# Fitting an antibody to a bacterial STAS domain-containing protein

A helix-borne glutamate, met by both chains of the starting antibody Fv, marks this site on a bacterial STAS domain-containing protein. Every structure and binding effect described here is computed, and none has been measured.

Target: MQKYQLPHHLTFNNIKVVYQEVVALIHQGDALEISFDYIDTPNTLCSAFILACIKVSKAHHKKIFFVHVPKGVFVLLEHQDLISVVEGYCS

Starting antibody: VH: EVQLVESGGGLVQPDGSLRLSCAVSGYDFYKIRILNWIRQTPGKGLEWVASVDKDGNTYYNPSVKGRITISRDGSKNTFYLQMNSLRAEDTAVYYCAKSFNYPGLSYIHVWGQGTLVTVSS VL: DIQLTQSPSSLSASVGDRVTITCRASKSLYDDGYDDLNWYQQKPGRAPKLLIYAAKYLKSGVPSRFSGSGSGTDFTLTISSLQPEDFATYYCQQSYDYPYTFGQGTKVEIK

A model of the two together, with the target as the first chain:
């Protein structure tokens, strides 16, 4: 299983590069684990990023897992009524 | 959207057995993080009975001590509650209910309509 | 086992009143920035419905007149301006430790 470590912040300036790196890894292997260990200030880009990765992984029949997601990201997802979409991809 | 439908309730004699079913629709069965059985009586209110998590681990209220078994069958999109050695105190409306679950953040966000179990001689 | 004690057991109030319901836990429910205490509304003949999770966060679609507060062992559900449709029984519930437990409920009646 391949692993990708997110930076401490997802920002408008870095999100394109982060997403491009993740998509490349999705295409290379059977499964990808994405770690939120370094994320210290969750924001709406975190929830948007998770959803975008799920969409790409499903489109290419790849497995994706998110680990160590901060509780604040789940609060954002619940506010958007998206918990059910995401919960199956988080461990 | 996720729907949970209970069935299998009814009248049963003391010391009898009954199996409740919880059919899942509108959602991927294998993505349910926790499925709960919760019962309600006028005297005791809401009481958690049992849970099964996505890994198949089971958890039981001590009050049902070995008389109740929760199980699941993914090929049928159904969870079960097997109840044995039933007593009058087991008379209740039984709900199946789905939780979102993450360490330190857990809540029941989907409930079924309930099924009545009556234990009467 | 963690006991949850609600106060009052029942109350009557007029439309437009501010209503406050308390829940006291026998053990702190706080963990890493969040309290594992939830609030449910139940109308007669229906299943409970989630209002508030993690002590203070409103479930999507719940009216903003509902709010939750408190931390540790003492929690409060507030209805800022009671409406006729708020006639129901309200339950607190903890998911901190097994066995999960509920408060005994608070019945809110419209005067």

H: and L: mark the antibody's heavy and light chains, and target residues, such as that glutamate, E78, have no prefix. Numbering is sequential along each chain. Each round mutates the running best, initially the starting antibody, and is compared with it. Only variants that rank higher are carried forward.

1. What does H:K54A + H:S99A + L:Y34F do, when H:K54 has no lasting target contact, H:S99 grazes E87, and L:Y34 in CDR-L1 lies against K71 and hydrogen-bonds to the G72 backbone? Predicted binding is improved, and the variant becomes the running best. L:F34 gives up the hydrogen bond but touches V75 as well as K71, while the alanines add no contacts. A nonpolar ring may suit the valine, though no mutation is tested alone.

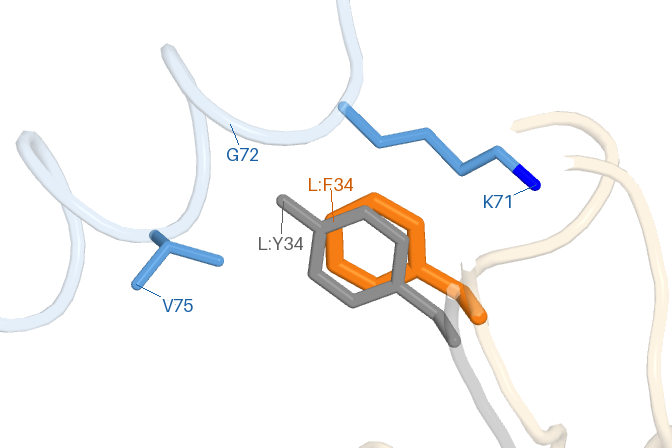
L:Y34F beside K71, G72 and V75, with the old side chain gray, the new one orange and target residues blue. Only one of the repeated predictions is pictured each time, with dashes for its possible hydrogen bonds; some don't hold up in repeat predictions, and the text doesn't count them.

2. In CDR-H3, H:Y107 rests against and hydrogen-bonds to E78, while H:H109 skims I83; how does H:Y107N + H:H109F fare? It ranks far lower. The complex cannot be modelled reliably, so blaming the missing ring at H:107 is only an inference.

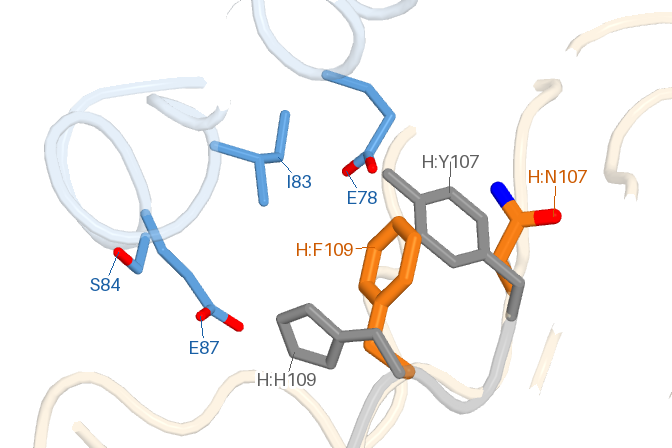
H:Y107N + H:H109F with E78, I83, S84 and E87.

3. H:R33 in CDR-H1 leans on E87; what follows from H:R33Q? Predicted affinity is higher, and the mutation is kept. Glutamine leans on E87 too, so the contacts do not explain the gain, but a positive charge appears unnecessary here.

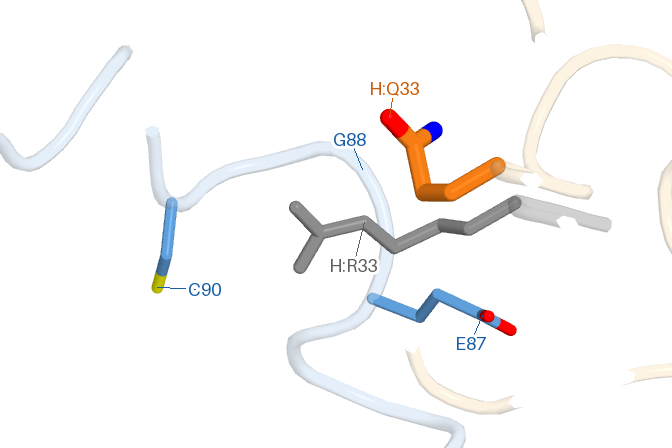
H:R33Q near E87, G88 and C90.

4. What about H:Y107F + L:S60N, which removes the hydroxyl bonded to E78 and replaces a CDR-L2 serine that only brushes E78, H79 and D81? The pair is predicted to strengthen binding and joins the running best. H:F107 stays against E78, which now hydrogen-bonds to L:Y53 and the L:N60 backbone. L:N60 also fits against E78 and D81 and bonds to the H79 backbone. Its longer reach may help, though the two mutations cannot be separated.

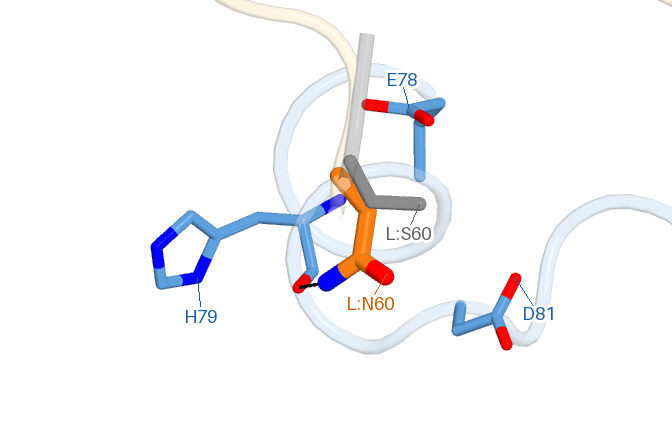
L:S60N with E78, H79 and D81.

5. H:Y102 in CDR-H3 hydrogen-bonds to the V69 backbone and nestles among V69, K71, F74, C90 and S91, while the L:D32 backbone bonds to K71; what does H:Y102N + L:D32E change? Predicted binding is reduced. H:N102 retains only F74, and L:E32 hardly reaches K71. Asparagine is probably too small to fill the tyrosine's place.

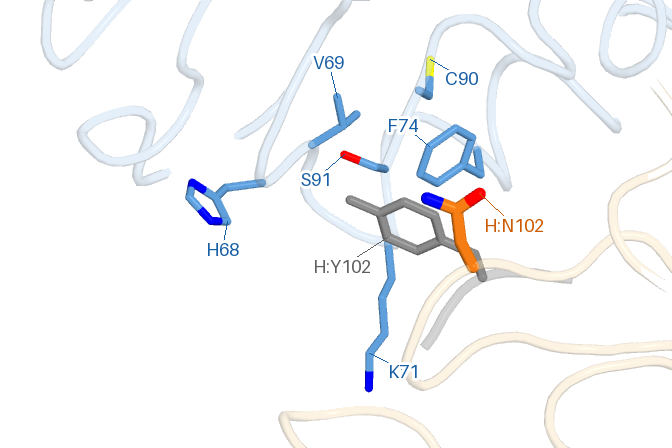
H:Y102N among V69, K71, F74, C90 and S91.

6. How does H:F107Y + L:D31Y + L:F34Y + L:N60S compare, restoring starting residues near E78, V75 and H79 and replacing an aspartate whose backbone bonds to K71? Predicted affinity is much lower. The restored tyrosines regain their hydrogen bonds and L:Y31 keeps the backbone bond, but L:S60 touches only D81 and L:Y53 loses its bond to E78. Undoing earlier mutations plausibly contributes, as may L:D31Y.

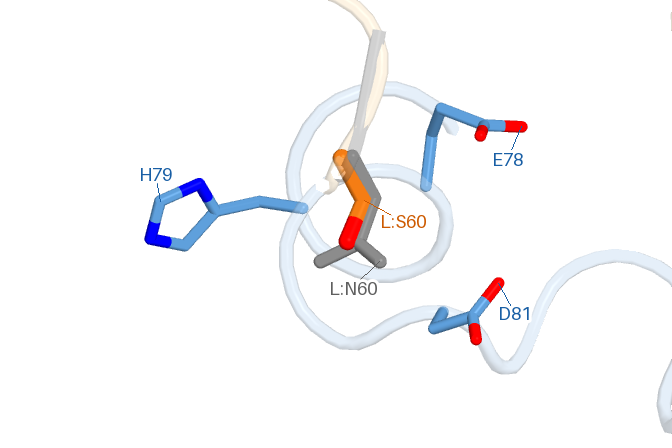
L:N60S beside E78, H79 and D81.

7. Tyrosines H:Y27, H:Y102 and L:Y53 hydrogen-bond to the S84–E87 stretch, V69 and E78 respectively, and L:Y57 covers V75; what comes of H:Y27R + H:Y102F + L:Y53I + L:Y57F? The set is predicted to impair binding severely. No dependable arrangement emerges, perhaps because several bonding hydroxyls disappear at once.

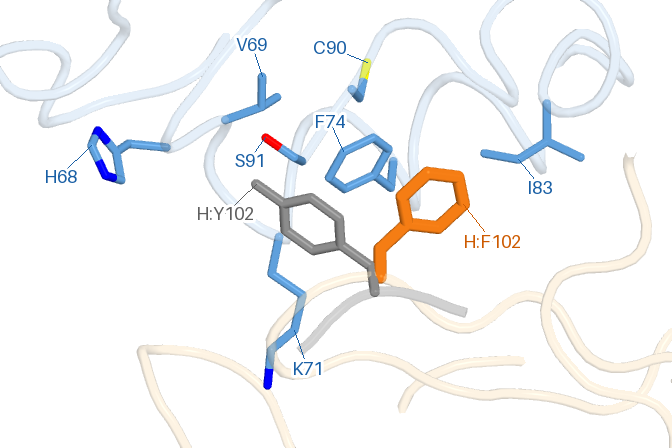
H:Y102F with V69, K71, F74 and I83.

8. With H:Y102 anchored at V69, H:L105 against K71 and L:Y57 on V75, where does H:Y102F + H:L105F + L:Y57W rank? It falls far lower. H:F105 adds F74 and L:W57 adds H79, but H:F102 loses the V69 bond and touches only F74 and I83. The tyrosine hydroxyl may be what holds that ring in position.

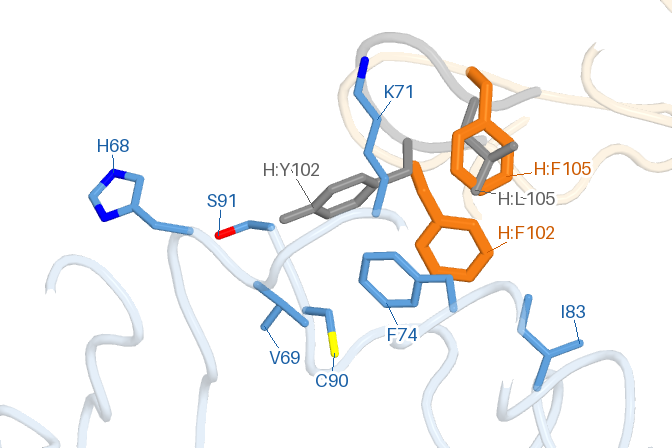
H:Y102F + H:L105F amid V69, K71, F74 and I83.

9. H:G104 scarcely meets K71, and L:Y57 in CDR-L2 sits on V75; what is the effect of H:G104R + L:Y57L? Predicted binding is sharply reduced. H:R104 gains packing and a backbone hydrogen bond with K71, and L:L57 still meets V75, but the L:D32 bond to K71 and the H:Y102 packing against V69 vanish. Replacing a flexible glycine may distort the loop, or leucine may substitute poorly for a ring.

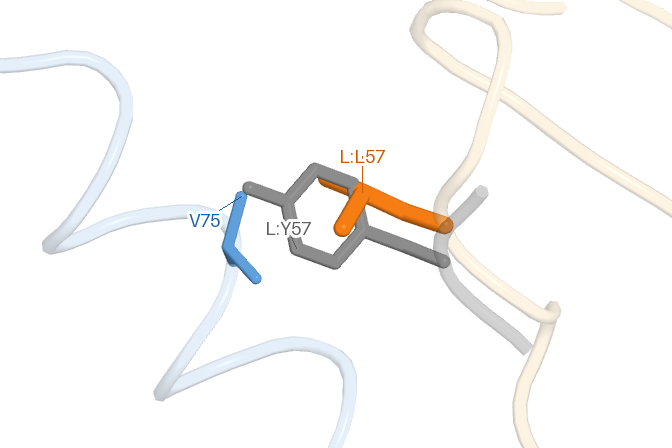
L:Y57L next to V75.

10. What happens with H:Y102D + H:L105I, at the tyrosine reaching V69 and C90 and the leucine beside K71? The pair is predicted to weaken binding greatly. H:I105 keeps K71, but H:D102 touches only F74. A short, charged side chain is probably a poor match for this largely nonpolar spot.

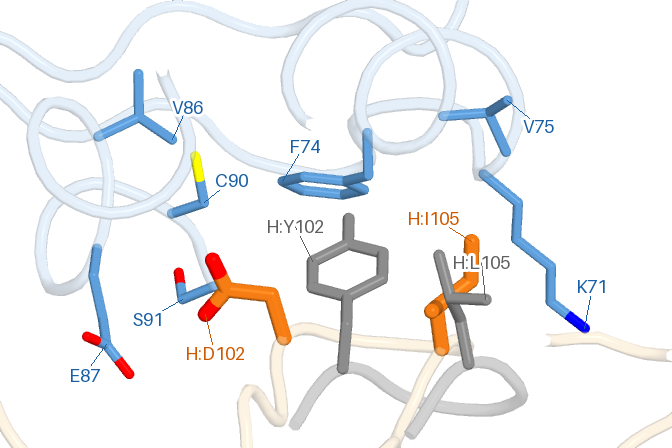
H:Y102D + H:L105I with K71, F74, C90 and S91.

11. H:Y102, H:L105 and L:F34 surround K71, and framework residue L:Y53 bonds to E78; how does H:Y102N + H:L105D + L:F34I + L:Y53H do? It ranks much lower, with no trustworthy placement on the target. Reduced nonpolar cover around K71 is one possible cause.

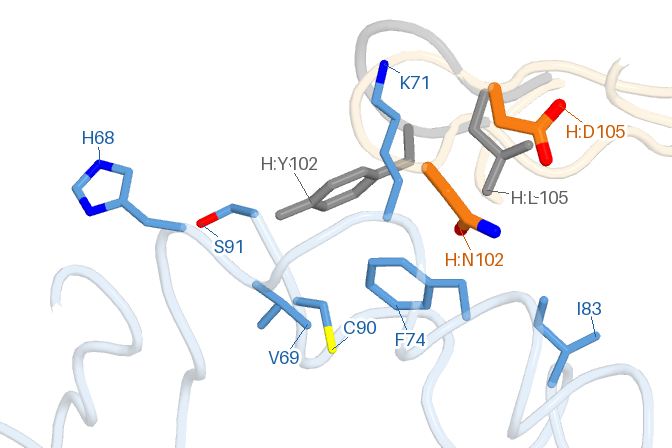
H:Y102N + H:L105D laid onto the earlier design's pose, near V69, K71 and F74.

12. H:F107 lies against E78; what if H:F107K puts a positive charge there? Predicted affinity is far lower. The modelled complex is too uncertain to show any salt bridge. Since this mutation stands alone, it suggests that the position needs a ring's shape and bulk more than a complementary charge.

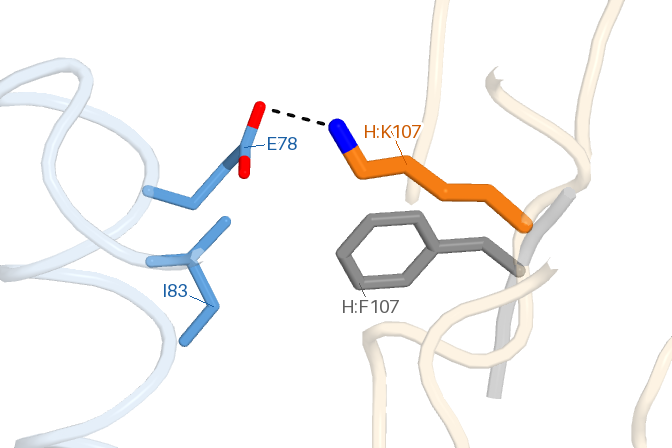
H:F107K beside E78 and I83.

13. H:K98 forms a salt bridge with E87, and L:F34 touches K71 and V75; what does H:K98Y + L:F34Y bring? Predicted binding is greatly reduced, and the antibody's position is unresolved. Because the starting antibody accommodates L:Y34, exchanging the bridging lysine for a bulky ring is the likelier cause.

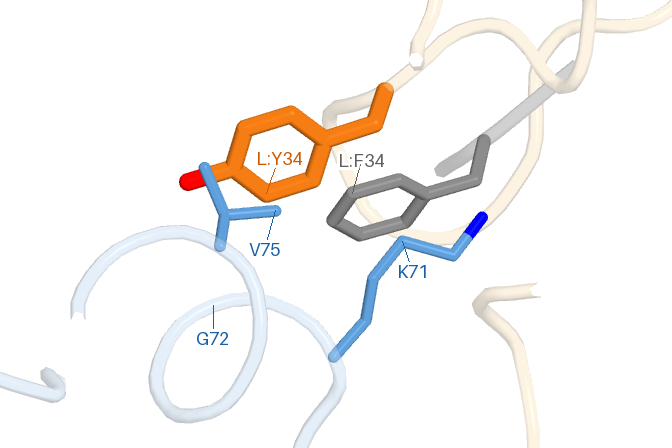
L:F34Y with K71, G72 and V75.

14. H:L105 and L:D31 contact K71, L:L58 grazes E78, and L:K59 makes a salt bridge to E78; what results from H:L105R + L:D31N + L:L58Y + L:K59T? The variant ranks far lower and yields no reliable contacts. Repulsion between the arginine and K71, or removal of the salt bridge, could be responsible.

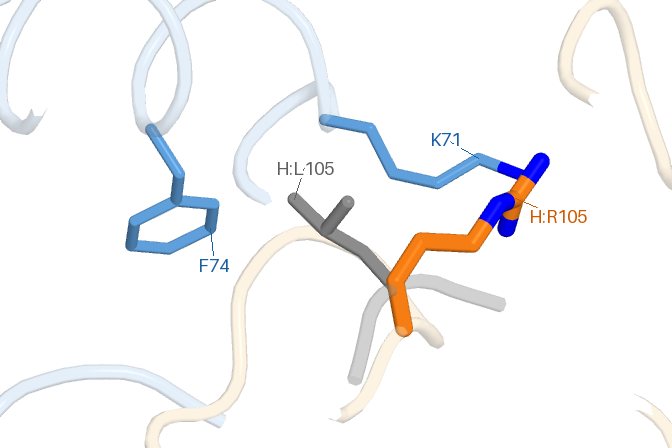
H:L105R laid onto the earlier design's pose, beside K71 and F74.

15. How does H:Y27Q + H:K98N + H:Y102R fare, given that H:Y27 bonds to S84 and E87, H:K98 pairs with E87, and H:Y102 bonds to V69? It is predicted to impair binding heavily. H:Q27 makes no lasting contact, H:N98 trades the salt bridge for a hydrogen bond, and H:R102 keeps only F74. Each loss may contribute.

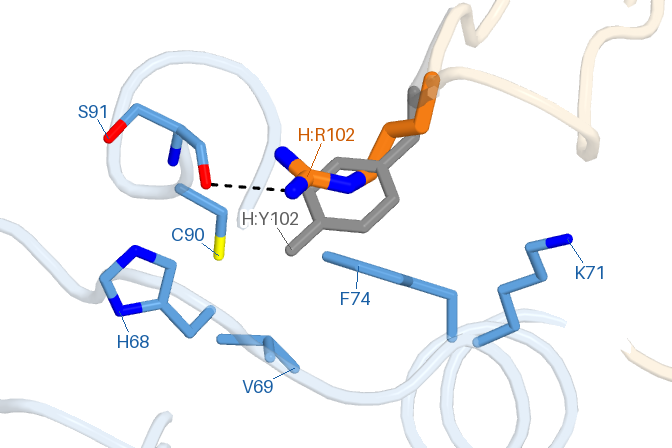
H:Y102R among V69, K71, F74, C90 and S91.

16. L:Y57 rests on V75; what does L:Y57W do alone? Predicted binding is essentially unchanged, so the running best keeps its tyrosine. Tryptophan also covers V75, suggesting that either ring serves. This points to the heavy-chain mutations as the likelier trouble in round 8.

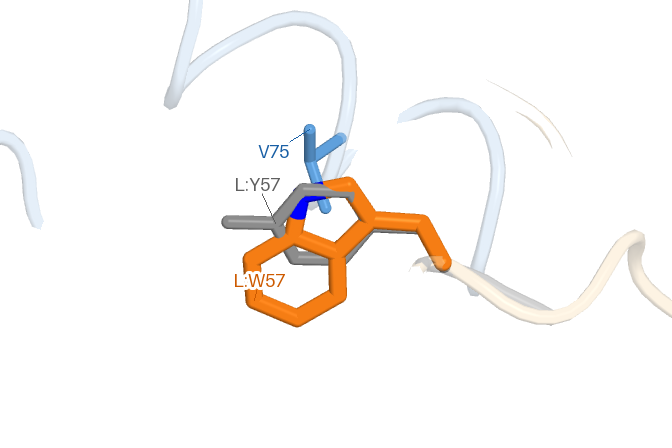
L:Y57W beside V75.

17. H:I34 and L:Y100 have no lasting target contact, H:H109 brushes I83 and E87, and L:Y57 meets V75; what about H:I34L + H:H109N + L:Y57F + L:Y100W? Predicted affinity is higher, and all four mutations are kept. L:F57 stays on V75, while the other new residues make no steady contact. Elsewhere H:L105 gains F74 and H:F107 loses E78. These shifts do not clearly explain the gain, which may be indirect.

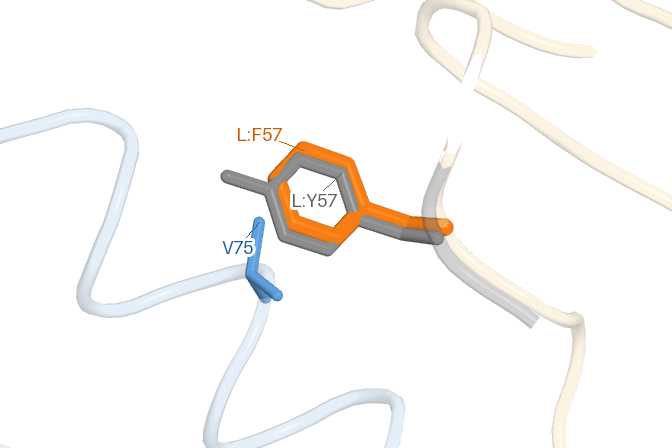
L:Y57F next to V75.

The round 17 variant is the overall best, ranking far higher than the start with a confidently predicted interface. It carries H:R33Q + H:I34L + H:K54A + H:S99A + H:Y107F + H:H109N + L:Y34F + L:Y57F + L:S60N + L:Y100W.

Final antibody: VH: EVQLVESGGGLVQPDGSLRLSCAVSGYDFYKIQLLNWIRQTPGKGLEWVASVDADGNTYYNPSVKGRITISRDGSKNTFYLQMNSLRAEDTAVYYCAKAFNYPGLSFINVWGQGTLVTVSS VL: DIQLTQSPSSLSASVGDRVTITCRASKSLYDDGFDDLNWYQQKPGRAPKLLIYAAKFLKNGVPSRFSGSGSGTDFTLTISSLQPEDFATYYCQQSYDYPWTFGQGTKVEIK

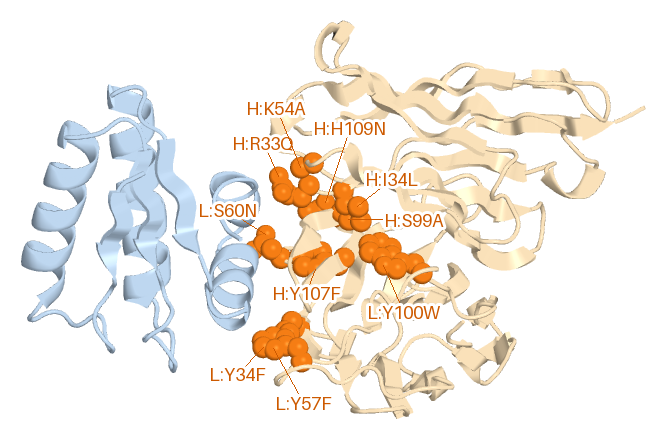
The whole final complex, with the target pale blue, the antibody pale orange and side chains that differ from the start as orange spheres.

What does this target want? Around V69, K71, F74 and V75, the predictions favor aromatic and nonpolar cover: tyrosine at H:102 with its bond to the V69 backbone, leucine at H:105, phenylalanine at L:34 and an aromatic ring at L:57. H:F100, never varied, adds packing against F74 and I83.

At the glutamates they favor well-placed polar partners. E87 takes a salt bridge from H:K98 and a hydrogen bond from H:Y27, with neutral glutamine preferred to arginine at H:33. E78 takes a salt bridge from L:K59 and hydrogen bonds from L:Y53 and the L:N60 backbone. A ring is favored at H:107, even though its E78 contact does not persist.

The clearest thing to avoid is lysine at H:107. Replacing H:Y102, putting a charge at H:105 or removing either bridging lysine is also disfavored, although that evidence comes only from combined mutations.